# Side-chain changes in a minibinder against a Hydrocarboniphaga effusa peptidase domain protein

The target is the peptidase S24/S26A/S26B/S26C domain-containing protein from Hydrocarboniphaga effusa.

Target sequence: MDDVGISAIDIDRQLVRFPSRTFVAQIEGESMIEAGLLDKDFVVAERESHCRHGDIVVALVDGSVTVKYLRDENGEVFLRPANKAHTDIRPKRELQILGLVVGSFRKMV

Starting binder sequence: DASVKLMVPLAANKEIEEAFRELIEAFRKYQEALENGTNPEEYARKYDEALERFVDLLEEEFRKQLQESQ

Structure prediction before any mutation:
Amino acid sequence: MDDVGISAIDIDRQLVRFPSRTFVAQIEGESMIEAGLLDKDFVVAERESHCRHGDIVVALVDGSVTVKYLRDENGEVFLRPANKAHTDIRPKRELQILGLVVGSFRKMV
Amino acid sequence: DASVKLMVPLAANKEIEEAFRELIEAFRKYQEALENGTNPEEYARKYDEALERFVDLLEEEFRKQLQESQ
């Protein structure tokens, strides 16, 4: 699946279905660039959705809100950036999944 | 590190919901223009305008929510 431009299509299909459980967040930084999510991009996320290994999530981890891949390996749940220059986040105190990322959008011009 | 600046429910108010719907429609028109080869640059600008309105509403709602939580 080609990620360029597909985020807005995904937004339409999912947001029409769940407006009461949907929020928009703005990304800061470069930890997800290999997933096509750039600094200042907006993500669309659904609260109360089942999140699985490999999903992109908005999460509260050790007091900070971030967007990362969710990993569930051998019973260990942790967060992985989509950027080789960044390292996995293994929660020390808390991990709360705030929402499943289902789309993104950015300015075209 | 923190990678999220703003979180705003889509259903926070009707203006946000309507602006989002307009953004999606503008994107659809842009996709159509690309497929047909008819003036996609104009429709990209229209999409950006709809996005700007949507983002302005999100930012205004976010600032209001921060004030109300104090």

All structures and changes in binding described here are computed predictions, not experimental observations.

## L6T + L10T + F54R

For the L6T + L10T + F54R variant, predicted affinity declines sharply from the starting design, which remains the reference. In the reference, binder Leu6 pairs its backbone with target Gln26, loop residue Leu10 rests against target Leu15 and Thr22, and Phe54 in the second helix covers target Val24 and Phe105.

The variant cannot be placed reliably, so its contacts are unknown. Putting polar groups against nonpolar surface is a plausible cause, but no single change can be blamed.

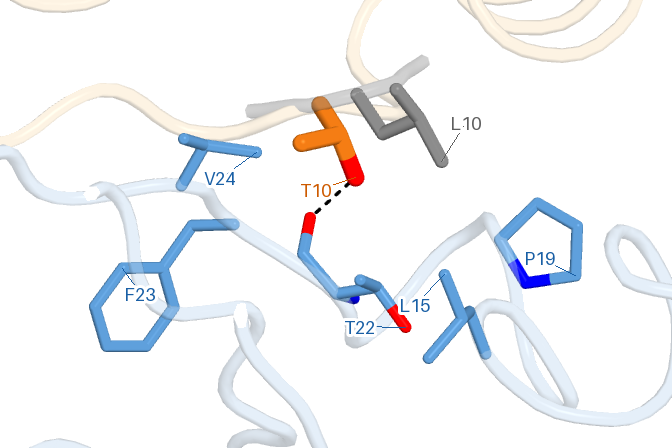
L10T near target Leu15, Thr22 and Val24, with the old side chain gray, the new one orange and target residues blue. The close-ups each come from a single predicted structure, whose polar contacts are dashed; the text follows the consensus of the predictions, so the two can differ.

## P9Q + Y47W

With P9Q + Y47W, predicted binding goes far down. Binder strand position 9 only grazes the target as either proline or glutamine. In the second helix, binder Tyr47 touches target Met108 and hydrogen-bonds to the backbone of target Arg106; tryptophan gives up both and meets target Ser7. Binder Asp48 also loses its bonds to the target backbone, suggesting that the larger ring unsettles the hold on the target's C-terminal tail.

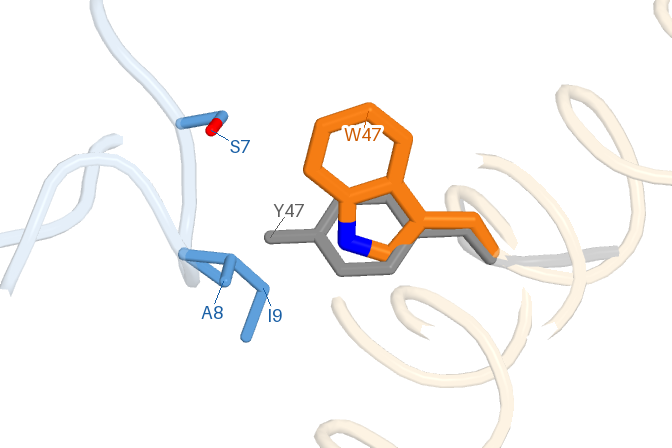
Y47W near target Ser7, Ala8 and Ile9, with the old binder laid onto the new pose.

## L6M + D48N

I read L6M + D48N as a predicted gain for binding, and it becomes the reference. Binder Met6 keeps the backbone bond to target Gln26 and now also leans against that residue, while binder Met7 reaches target Ala25. Binder Asn48 retains target Lys107 and the bond to the target Met108 backbone, though it lets go of target Val109. A closer-fitting strand may explain the gain, but either change could contribute.

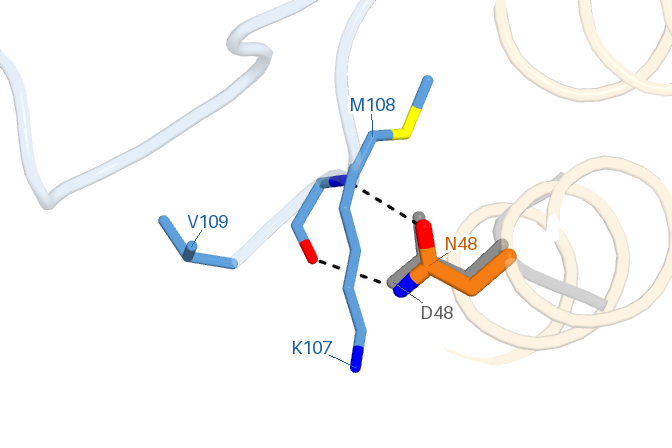
D48N beside target Lys107, Met108 and Val109.

## V8I + N48E

Next is V8I + N48E. Predicted affinity for the target: worsened. Binder Ile8 makes the same strand bond to target Val24 as valine does. Binder Glu48 still touches target Met108, but loses the bond to its backbone and the contact with target Lys107. Binder Phe27 and Tyr30 also leave target Met108, so the longer side chain probably fits poorly beside the tail.

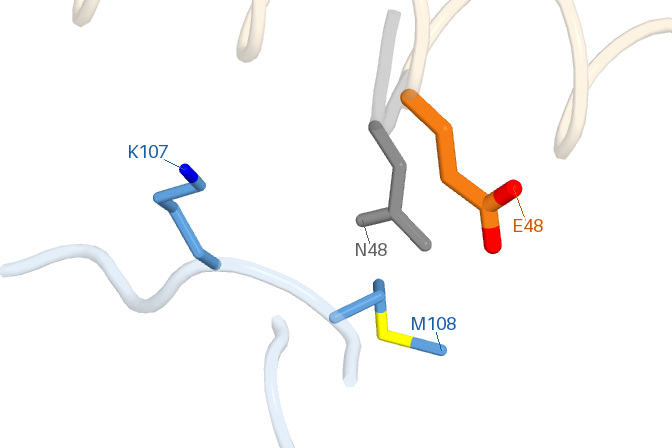
N48E beside target Lys107 and Met108.

## V8W + R21Q

For V8W + R21Q, the modelled affinity declines steeply. Binder Trp8 keeps its backbone bond and adds contact with target Val24, Gln26 and Phe42, while Gln21, replacing an unengaged arginine in the binder's first helix, merely brushes target Arg13. However, binder Leu58 loses target Val24. The bulky indole may be crowding a surface that the binder already covers, so added contacts need not mean a better fit.

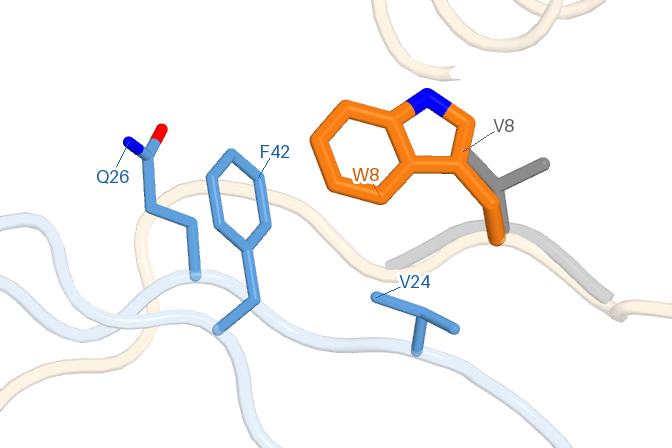
V8W with target Val24, Gln26 and Phe42.

## Y47F + N48I

What happens with Y47F + N48I is that computed binding drops a long way. Neither new side chain can form a hydrogen bond, and the links to the backbone of target Arg106 and Met108 disappear. Both binder residues now meet target Ile6, with Phe47 also reaching target Ile9. This suggests that polar groups here secure the tail, although their separate contributions are unresolved.

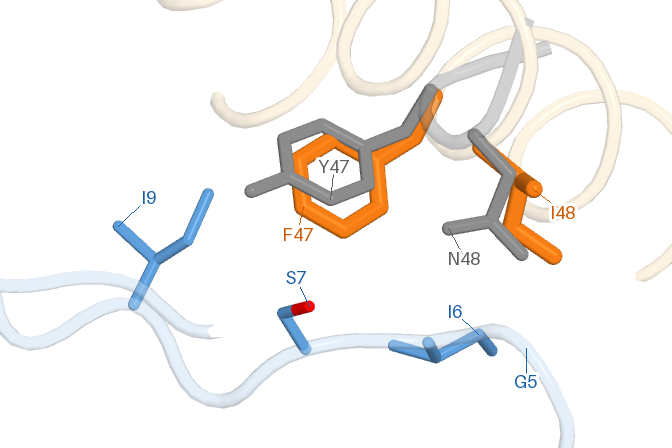
Y47F + N48I near target Ile6 and Ile9, with the old binder laid onto the new pose.

## V4F + Y30M

As I see it, V4F + Y30M is a large predicted loss. Binder Val4, early in the strand, lies against target Val65 and Thr66. Phenylalanine extends to further target residues, including Ile27, Val43 and Val58, but forfeits the backbone bond to target Val65, and binder Met7 loses target Leu98. In the first helix, binder Met30 touches target Met108 as tyrosine does. The ring at position 4 may be displacing the strand.

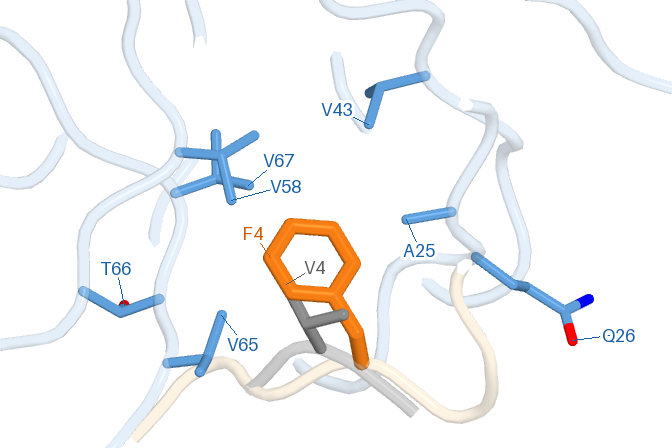
V4F among target Val43, Val58, Val65 and Thr66.

## Y30F + V55T

Now Y30F + V55T. Expected affinity: about the same, so the reference stays. Binder Phe30 still meets target Met108, and Thr55 in the binder's second helix, similar in shape to valine, still meets target Phe42. The salt bridge from binder Arg28 to target Asp12 disappears without evident net cost.

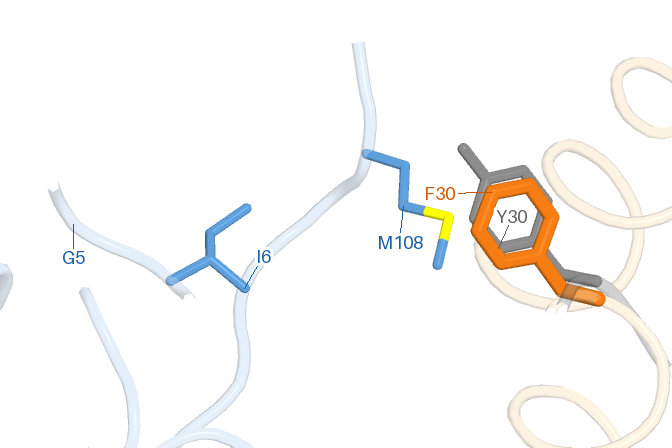
Y30F near target Gly5, Ile6 and Met108.

## S3H + A44K

For the S3H + A44K variant, predicted affinity improves, and both changes join the reference. Binder His3 keeps the backbone pairing that serine makes with target Glu28. In the second helix, binder Ala44 hardly reaches the target, whereas lysine lies along target Met108, bonds to the backbone of target Val109 and forms a salt bridge with target Asp3. Its length and positive charge make it the likelier contributor, though it is not tested alone.

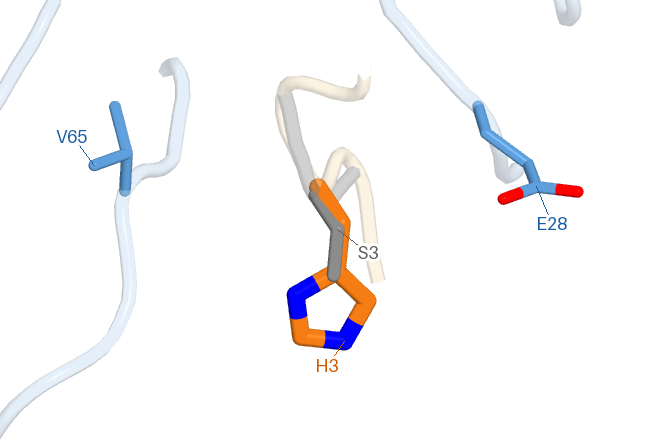
S3H beside target Glu28 and Val65.

## D1S + P9D + L51Y

With D1S + P9D + L51Y, modelled binding goes up, making this the new reference. The binder's first residue stays at the fringe of the interface. Binder Asp9 forms a salt bridge with target Arg47, which proline cannot offer. Binder Tyr51, in the second helix, keeps leucine's contacts with target Phe105, Arg106 and Lys107 and adds target Phe42. Both the charge pairing and the broader aromatic surface plausibly help.

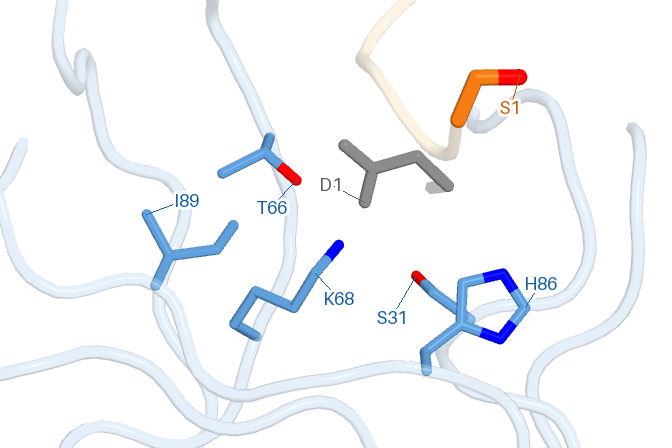
D1S near target Ser31, Thr66, Lys68 and His86.

## Y30F + Y51L

I take Y30F + Y51L as a loss for predicted binding. Binder Phe30 keeps target Met108 but drops target Ile6, and returning binder position 51 to leucine gives up target Phe42. Because Y30F appeared earlier in a neutral variant, the missing ring at 51 is the more likely cause.

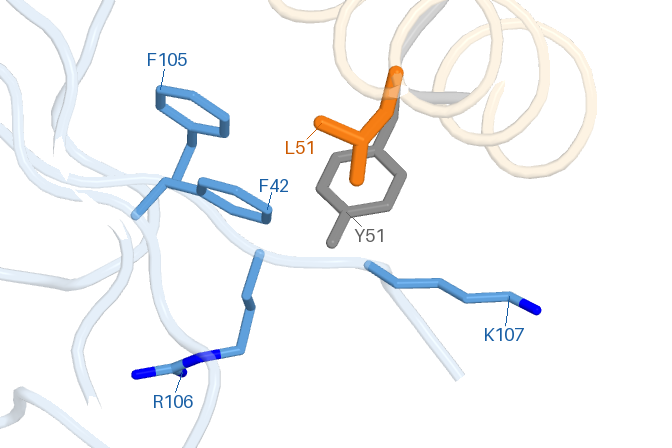
Y51L with target Phe42, Phe105, Arg106 and Lys107.

## M7Y + L58E

Consider M7Y + L58E. Computed affinity: worsened. Binder Tyr7 holds target Phe23 and Ala25 but lacks methionine's contact with target Leu98. In the second helix, binder Leu58 covers target Val24 and Phe42, and glutamate keeps only the valine. A rigid ring in place of a flexible chain, or a charge against a nonpolar patch, could each be costly.

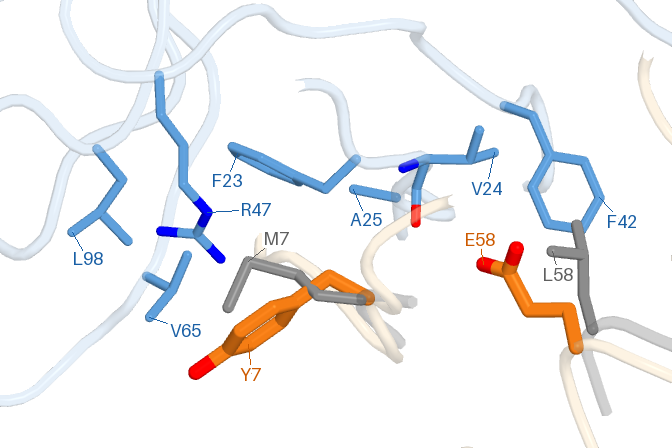
M7Y + L58E with target Phe23, Val24, Ala25, Phe42 and Leu98.

## V4N + Y30D

For V4N + Y30D, predicted affinity holds roughly steady, and the reference is kept. Binder Asn4 loses valine's hold on target Ala25, Val65 and Thr66, while binder Asp30 keeps target Met108 but not Ile6. Nearby backbone bonds also go, although binder Lys5 picks up target Val65 and a bond to the target Gln26 backbone. That may compensate in part, but the contacts do not fully explain the tolerance.

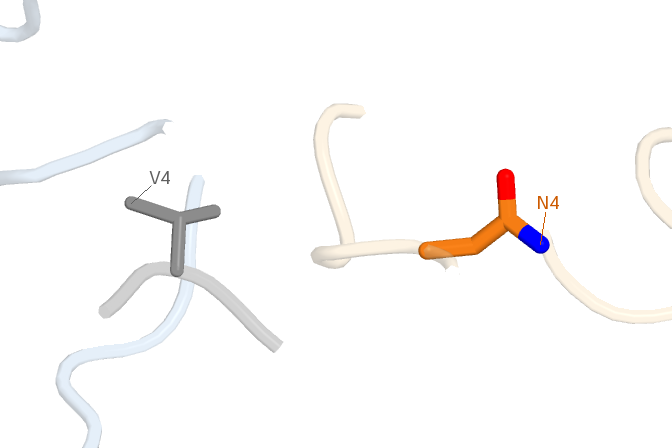
V4N with the old binder laid onto the new pose and no target residue close enough to draw.

## L23S + Y47R + L58F

What follows L23S + Y47R + L58F is a steep fall in expected binding. Binder Leu23, in the first helix, bridges target Ile11 and Phe105, and serine holds neither. Binder Arg47 keeps target Met108 but loses target Ile9 and the bond to the target Arg106 backbone. Binder Phe58 retains leucine's partners, so the other two changes are the stronger suspects.

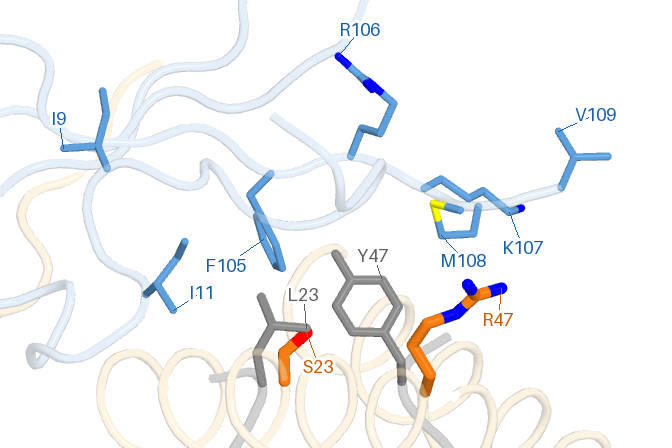
Y47R + L23S near target Ile9, Ile11, Phe105, Arg106 and Met108.

## K5N + Y51I

The way I see it, K5N + Y51I is a predicted loss. Binder Asn5 preserves the strand pairing with target Gln26 and even adds a hydrogen bond to it. Binder Ile51, however, no longer reaches target Phe42 or Lys107. As with leucine, a smaller aliphatic side chain seems unable to span this patch.

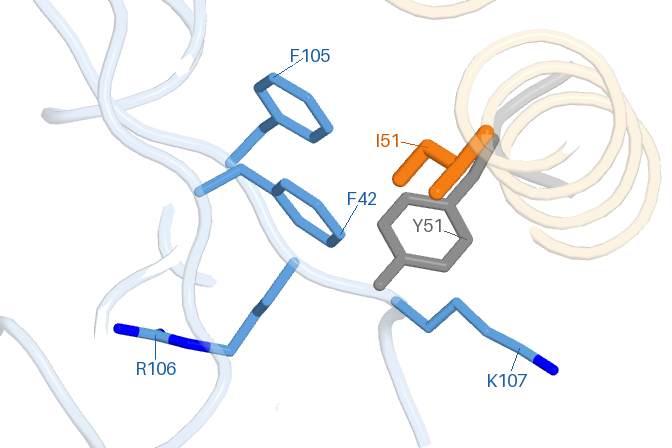
Y51I with target Phe42, Phe105, Arg106 and Lys107.

## A2R + L23A + Y51A

For A2R + L23A + Y51A, the computed affinity declines greatly. Arg2, near the binder's N-terminus, keeps alanine's contacts and adds target His86. Binder Ala23 and Ala51 make no lasting contact with the target, and the salt bridge from binder Glu52 to target Lys107 goes too. Stripping side chains from around target Phe105 probably outweighs anything gained at the edge.

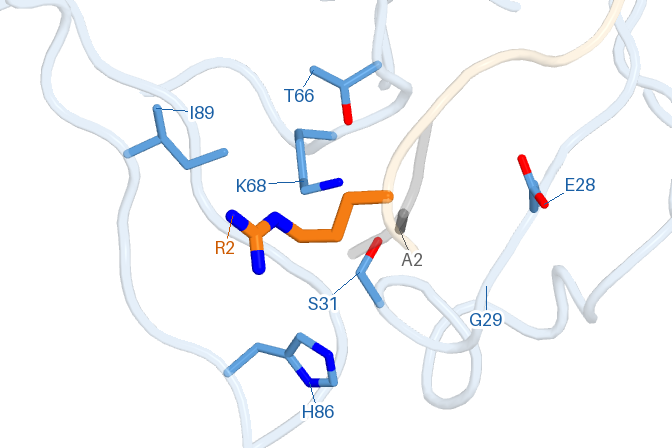
A2R near target Ser31, Thr66 and His86.

## E17R + Y51F

With E17R + Y51F, predicted binding stays about where it is, and the reference is unchanged. Binder Arg17, in the first helix, loses glutamate's contact with target Pro19. Binder Phe51 keeps target Phe42, Phe105, Arg106 and Lys107, suggesting that the ring matters more here than the hydroxyl.

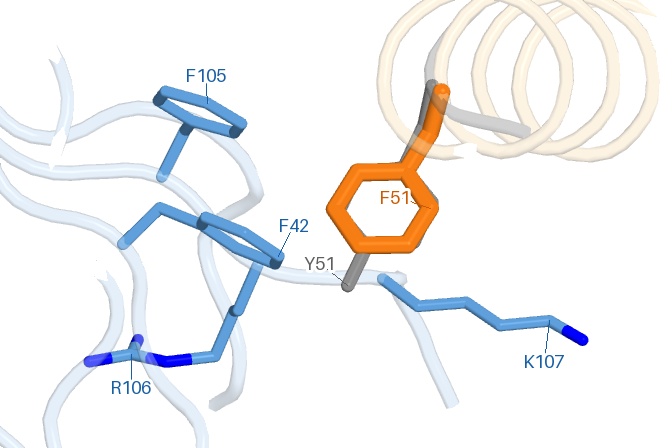
Y51F with target Phe42, Phe105, Arg106 and Lys107.

## The resulting design

The best design carries D1S + S3H + L6M + P9D + A44K + D48N + L51Y. It is predicted to bind far better than the start, with a confidently modelled interface.

Final binder sequence: SAHVKMMVDLAANKEIEEAFRELIEAFRKYQEALENGTNPEEYKRKYNEAYERFVDLLEEEFRKQLQESQ

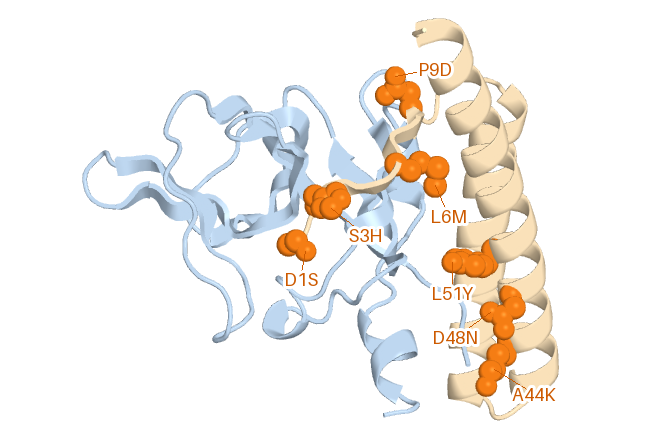
The whole final complex, with the target pale blue, the binder pale orange and side chains that differ from the start as orange spheres.

## What this target wants from a binder

The predictions favor a binder strand paired with the target backbone from Thr22 to Glu28, and helices that cover the adjoining nonpolar surface. Since changes come in groups, individual preferences are inferences. On the binder strand, they point to flexible methionines at 6 and 7, a compact valine at 8 and an aspartate at 9 facing target Arg47, followed by leucine at 10.

Around target Val24, Phe42 and Phe105, the favored binder has hydrophobic Leu23, Phe54 and Leu58, plus tyrosine or phenylalanine at 51. Binder Phe20, Ile24 and Phe27, never varied, surround target Ile11. The target's tail is best served by side chains that both lie against it and bond to its backbone, as binder Lys44, Tyr47 and Asn48 do.

The predictions disfavor large rings at binder positions 4 and 8, small or charged replacements on the hydrophobic face, aliphatic residues at 51, and replacements at 47 or 48 that give up the bonds to the tail. Binder positions 17, 30 and 55 appear more forgiving.